The site on this CopY family transcriptional regulator posed a mixed chemical problem. An extended N-terminal strand offered backbone hydrogen bonds, while the neighboring helices presented nonpolar side chains interspersed with charged ones. A nanobody had to satisfy both surfaces at once. All structures and binding outcomes here were computed, not measured.

Target sequence: MLKKTQDYLSKRESQIMSIIYKKVKASVSEVQDELPDKVSYSTVRALLGILVDKGLLLYESVNKKYIYFLATPKENAEKFAIKDLINTFYNDSVEKAVVALLEYDKESLSDDVLDRLMDLINSRKDDQED

Starting nanobody: DVQLVESGGGLVQAGGSLGLSCAASGTDLRLYAVGWYRQAPGKQREMVATSSSDGYTLYADSAKGRFTISRDNAKNTVYLQMNSLKPEDTAVYYCNYVAIMIFGYIDNYWGQGTQVTVSS

Predicted structure:
Amino acid sequence: MLKKTQDYLSKRESQIMSIIYKKVKASVSEVQDELPDKVSYSTVRALLGILVDKGLLLYESVNKKYIYFLATPKENAEKFAIKDLINTFYNDSVEKAVVALLEYDKESLSDDVLDRLMDLINSRKDDQED
Amino acid sequence: DVQLVESGGGLVQAGGSLGLSCAASGTDLRLYAVGWYRQAPGKQREMVATSSSDGYTLYADSAKGRFTISRDNAKNTVYLQMNSLKPEDTAVYYCNYVAIMIFGYIDNYWGQGTQVTVSS
């Protein structure tokens, strides 16, 4: 009785979703202004409607214009993206993914950053809720 | 594994009411926006109502004022109350949620559907 289908966002749909992730909320014109190319207002509005029909966005009317926002809260979407990354590239191994991140940008991993990460790890180990 | 099970469909006369439910297992619907969609024979599937996980609701124009989506998080279940039913509401009704994945793909999770038939 399981039914799962997989779809792909078009390049433009993906760009629009990225804009909404960054801005949290946006009107049609705000999305239009952030796109890297010149795209008509009517095209952006139609694409936003497609994303609503796909269940990815919602909207509300504010001062007689639609303001679009994520159907799934951003923090949940972040969890899903991390899970997908770990599944896709690291065989569901959180350890492998953490190792890769530590090696990815060594310049941003000063002793202060590493100390803070160690504190977080120690805090996680002390948490009975985990 | 994920399973969505719709129920509550049936035959009803015009002007009547039906309550649909969508019970989930293998996933936690509190994490997702959950939508009700319908498909009449020979037509494209269309959105009817959507409930965000934080309580915002959006309705298709055809459903506004007649349908109400709601959740029971303790039962991991989403409902669609349908009032003032019309023959044009005749369709198979599906619940759905969407998981956005990296690289621009999305996974849709669907139930098997429940038939709603509205007689004139």

Numbering is sequential along each chain, not by an antibody scheme, and residues belong to the binder unless marked as the target's. In the starting model, G104, I106, N108 and W110 paired backbone to backbone with target L9, D7, T5 and K3, respectively. CDR3 also reached the helix bearing target D84, while CDR1 rested on target F80. Each candidate was made from the parent, meaning the best design up to that point.

Candidate 1 was L31I+M101N+G104I+N108L. L31 touched target N76 and F80, M101 lay against target D84, and G104 and N108 belonged to the strand pairing. Swapped into the parent, these edits impaired predicted binding. The pairing survived and N101 hydrogen-bonded to target D84, but I31 lacked the bond to target N76, and I102 and F103 left target D84 and F89. A looser hold on the helix may have been the cost.

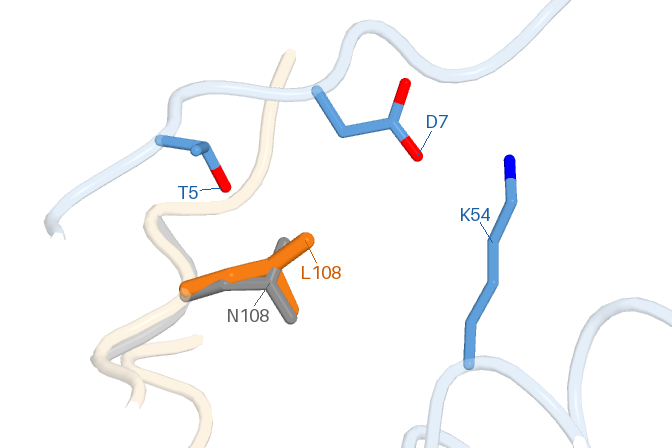
N108L beside target T5, D7 and K54, with the old side chain in gray, the new one in orange and target residues in blue. Only one of the repeated predictions is pictured each time, with dashes for its possible hydrogen bonds; the text goes by what most predictions agree on, which may be fewer bonds.

Candidate 2 was L31M+A33N+S53L+D107L. L31 met target F80, A33 sat on target A71, S53 grazed the same loop, and D107 formed a salt bridge with target K4. As modeled, the set appeared to impair binding severely. No reliable pose emerged, so contacts could not explain the loss.

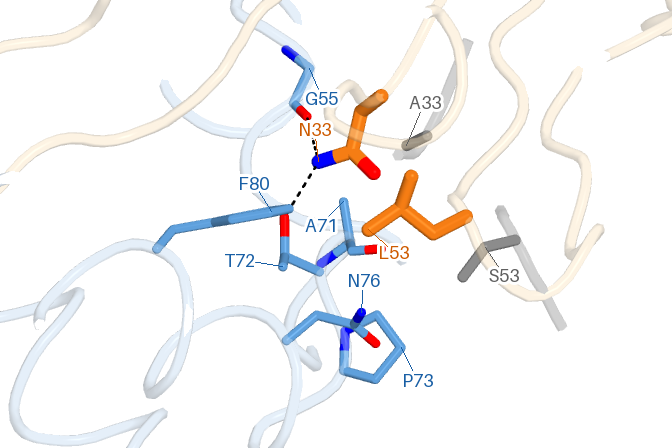
S53L and A33N near target A71, T72, P73 and N76.

Candidate 3 was Y32L+L58Y+M101T+I102R. Y32 touched target F80, binder L58 met target L58 and Y59, M101 lay on target D84, and I102 nestled among target A81, D84 and L85. Predicted binding suffered. Y58 additionally reached target V52, but T101 and R102 made no lasting contact, and F103 left target F89. Arginine probably suited the largely nonpolar seat of I102 poorly, although that edit was not tested alone.

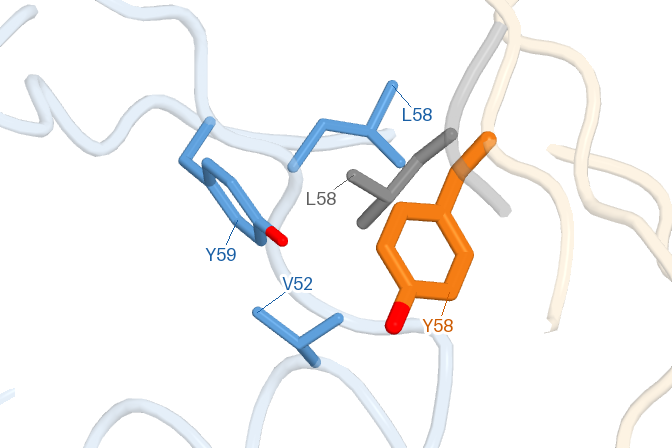
Binder L58Y against target V52, L58 and Y59.

Candidate 4 was A33M+Y109N, replacing residues that rested on target A71 and K4, respectively. The computed verdict was strongly unfavorable, and the binder could not be placed with confidence. Both candidates that enlarged A33 had ended this way, suggesting little room beside the target loop, though each carried other edits.

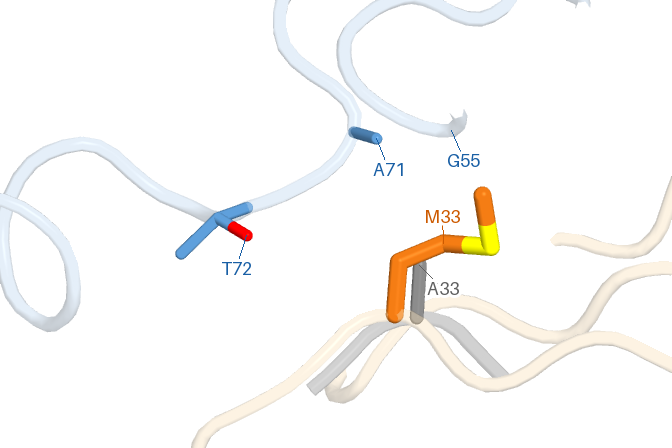
A33M near target G55, A71 and T72.

Candidate 5 was I100G+M101G+F103H+Y109I, at CDR3 positions that touched target L56, D84, F89 and K4, in that order. The modeled interface was plausibly about as stable as before, and the parent was retained. H103 lay on target S14 and hydrogen-bonded to target S18, I102 traded target A81 and D84 for target Y21, and I109 still met target K4. The flexible glycines may have let the loop find compensating contacts.

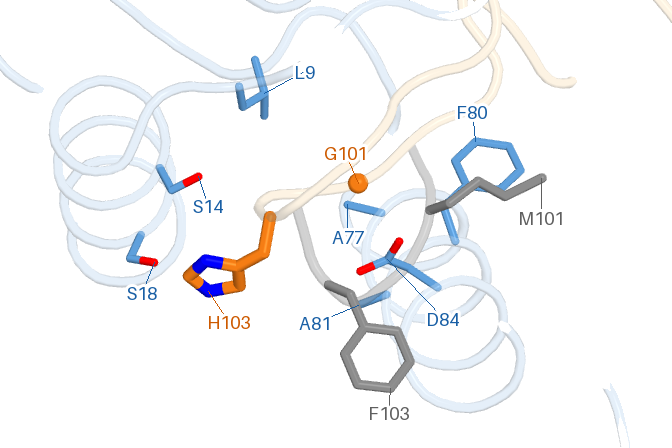
F103H and M101G, with the old binder laid onto the new pose, near target S14, S18, F80 and D84.

Candidate 6 was L58Y+D107N. Binder L58 lay across target L58 and Y59, while D107 paired with the charge of target K4 and hydrogen-bonded to target Q6. Placed in the parent, the pair weakened predicted binding. N107 kept both neighbors without the salt bridge, and Y58 kept its own, but Y56 no longer packed against target Y59. Either edit could have been responsible.

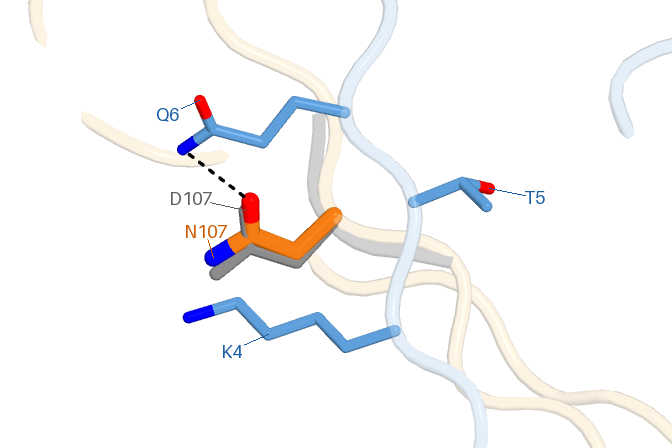
D107N beside target K4, T5 and Q6.

Candidate 7 was I102L+Y109S. I102 sat among target A81, D84 and L85, and Y109 lay along target K4. In the model, these edits appeared to impair binding. L102 no longer reached target A81, S109 only brushed target K4, and D107 lost its hydrogen bond to target Q6. Leucine's different branching and serine's small surface may each have cost some packing.

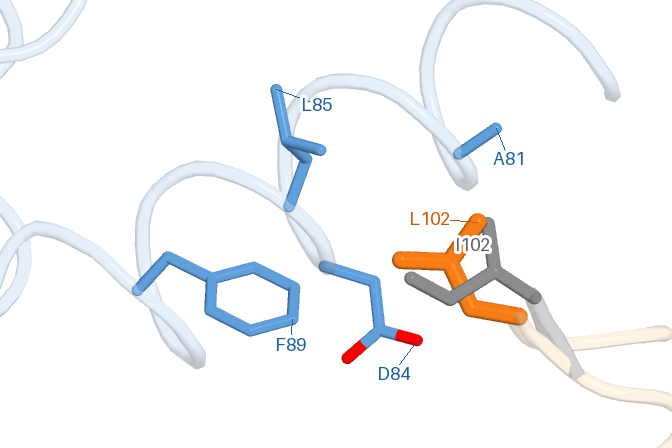
I102L among target A81, D84, L85 and F89.

Candidate 8 was Y32W+I106W. Y32 leaned on target F80, and I106 touched target D7, L9 and L56. Predicted binding was essentially unaffected, so neither edit was kept. W32 added target T72 and W106 added target Y8 and K54, while I102 lost its backbone hydrogen bond to target D84. Both sites seemed to have room for a large ring, with no net benefit.

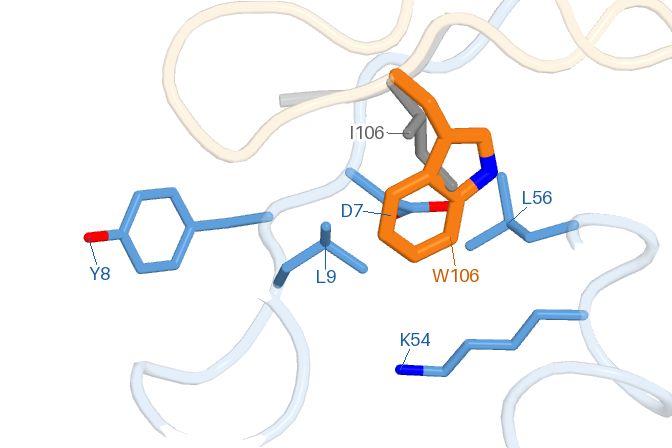
I106W among target D7, Y8, L9, K54 and L56.

Candidate 9 was M101G+I106L. M101 rested on target D84, and I106 on target D7, L9 and L56. The computed verdict was favorable, and this candidate became the parent. L106 preserved the isoleucine's contacts, including the backbone pairing, while G101 hardly reached the target. No new contact explained the gain, though glycine may have eased strain in the loop.

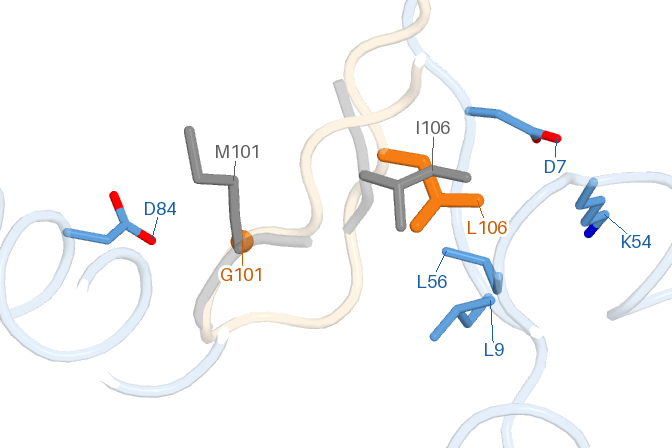
I106L and M101G with target D7, L9, L56 and D84.

Candidate 10 was Y105R, replacing a ring that lay against target Y8. The modeled interface was plausibly more stable, and the edit was carried forward. R105 still packed against target Y8 and now formed a salt bridge with target D84. As a lone edit, it could be credited with the gain. Arginine probably suited the spot because its long aliphatic stem could cover an aromatic ring on the strand while its positive tip reached an acid on the helix.

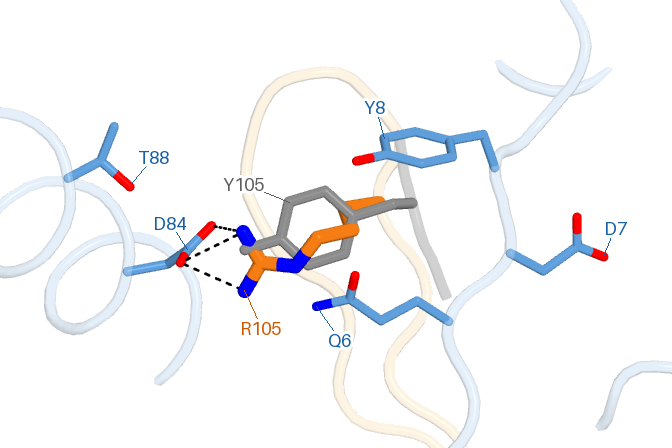
Y105R with target Q6, Y8, D84 and T88.

Candidate 11 was Y56R+I100L+D107N+N108S. Y56 touched target F69, I100 touched target L56, D107 engaged target K4 and Q6, and N108 paired with target T5. Swapped in together, the edits boosted predicted binding, and all four entered the parent. L100 now spanned target L9, M17 and L56, and R105 gained a hydrogen bond to target Y8, although L106 stopped packing against target D7 and L9. R56 and S108 kept their predecessors' contacts. Better filling of the nonpolar patch by L100 was a plausible but unisolated cause. N107 again lacked the salt bridge to target K4, which therefore seemed dispensable here.

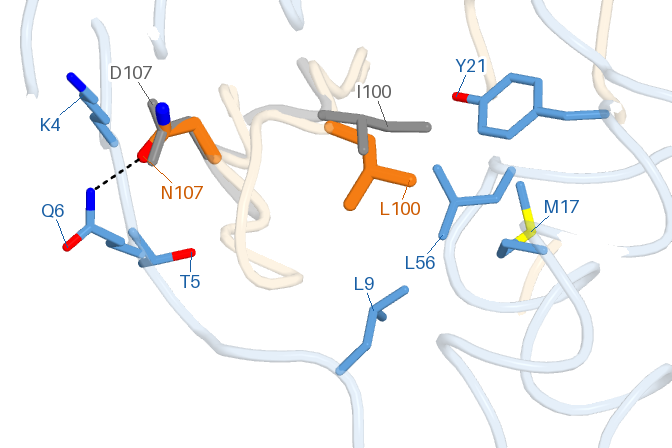
I100L and D107N with target K4, Q6, L9, M17 and L56.

Candidate 12 was R105L+S108Q. R105 lay along target Q6 and Y8, hydrogen-bonded to target Y8 and T88, and bridged to target D84, while S108 paired with target T5. When modeled, the pair appeared to impair binding. Q108 kept the backbone bond, but L105 retained only the packing against target Q6 and Y8. The likely loss was arginine's charged tip, since leucine could mimic only its stem.

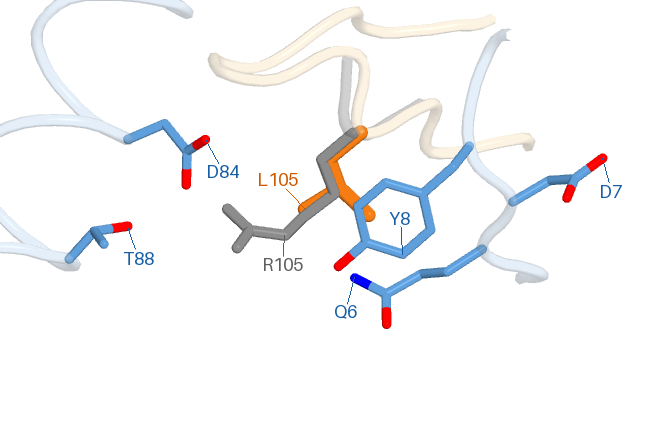
R105L with target Q6, Y8, D84 and T88.

Candidate 13 was Y32I+I102D+N107R+Y109L. Y32 touched target F80, and I102 by now contacted target A81, D84, L85, T88 and F89. N107 met target K4 and Q6, and Y109 covered target L2 and K4. Predicted binding suffered badly. I32 stayed on target F80, but D102 nearly disengaged, L109 had no stable partner, and R107 swung over to target D84 and T88. A carboxylate at position 102 would be costly to bury and repelled by target D84, which probably contributed.

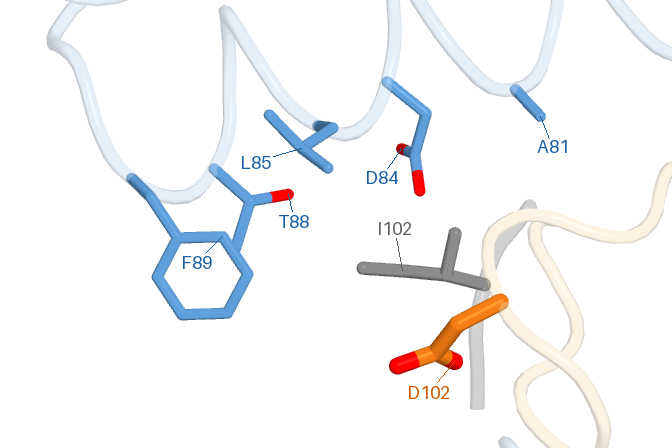
I102D with target A81, D84, L85, T88 and F89.

Candidate 14 was F103L+G104P+L106Q+N107L. F103 touched target F89, G104 paired with target L9, L106 lay on target K54 and L56, and N107 met target K4 and Q6. The computed verdict was strongly unfavorable. The backbone pairing persisted, but L103 moved to target M17 and S18, and L107 shifted toward target F80. Both Q106 and L100 were off target L56. The loop seemed to have rearranged at the expense of the nonpolar patch, though no single edit could be blamed.

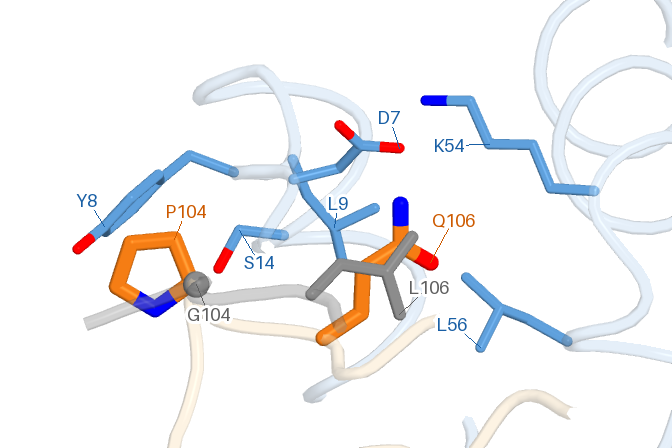
L106Q and G104P with target D7, Y8, L9, K54 and L56.

Candidate 15 was R105P+L106I. R105 linked target Y8 with target D84 and T88, and L106 rested on target K54 and L56. The modeled interface was plausibly far less stable. P105 touched only target Q6 and Y8, I106 met target L9 and L56, and L100 lost its whole patch. Because isoleucine had served at position 106 earlier, proline was the likelier cause, removing the charge while constraining the backbone.

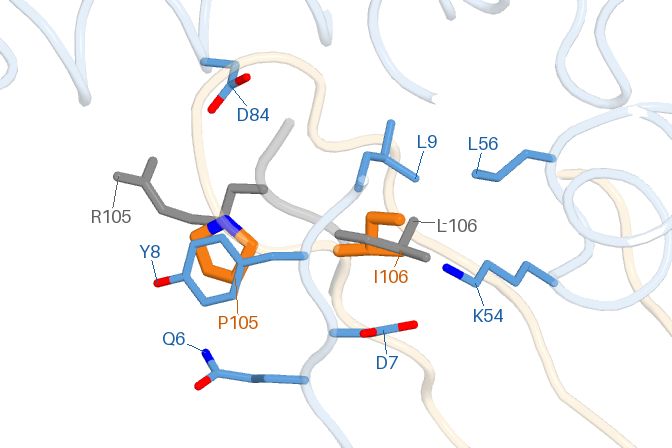
L106I and R105P with target Q6, Y8, L9, L56 and D84.

Candidate 16 was G104N+R105H. G104 bonded to the backbone of target L9, and R105 engaged target Q6, Y8, D84 and T88. Introduced into the parent, the edits impaired predicted binding. N104 added a hydrogen bond to target S14, but H105 held only target Y8, and L100 slipped off target M17 and L56. Histidine, shorter and mostly neutral, probably could not replace the salt bridge, though N104 may also have disturbed the loop.

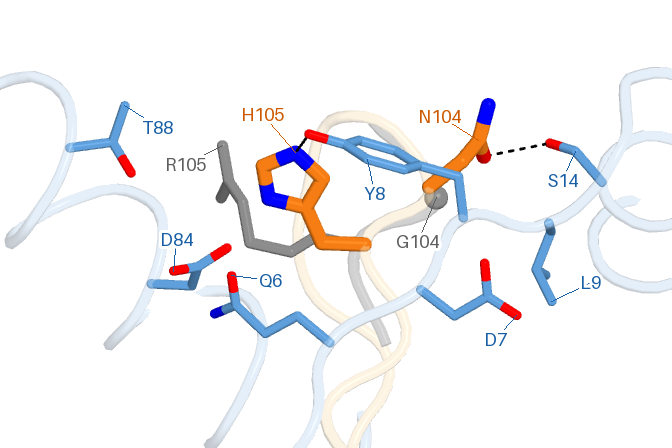
R105H and G104N with target Y8, L9, S14, D84 and T88.

The best design overall was candidate 11, which differed from the start by Y56R+I100L+M101G+Y105R+I106L+D107N+N108S. It was predicted to bind far better than the starting nanobody, and its interface was modeled with confidence.

Final sequence: DVQLVESGGGLVQAGGSLGLSCAASGTDLRLYAVGWYRQAPGKQREMVATSSSDGRTLYADSAKGRFTISRDNAKNTVYLQMNSLKPEDTAVYYCNYVALGIFGRLNSYWGQGTQVTVSS

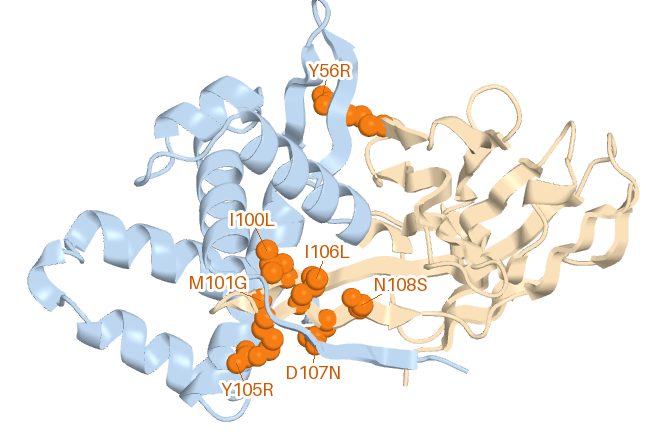
The whole final complex, with the target in pale blue, the binder in pale orange and side chains that differ from the start as orange spheres.

The predictions favored a binder that paired with the target's N-terminal strand through the backbone of positions 104, 106, 108 and 110. That pairing survived in several poorer candidates, so side chains appeared to decide the rest. The clearest preference was arginine at 105, covering target Y8 while reaching target D84. Evidence from combined edits favored isoleucine at 102 against the helix around target L85, leucine at 100 on target L9, M17 and L56, and a nonpolar residue at 106, with leucine in the best design. Glycine was acceptable at 101, and position 107 did not need a charge. Around this core, the favored design kept L31 and Y32 on target F80, a small A33 on target A71, and Y109 along target L2 and K4.

The predictions disfavored combinations that put a charge at 102, a larger residue at 33, tyrosine at 58 or proline in the paired strand, as well as those that gave up the arginine at 105.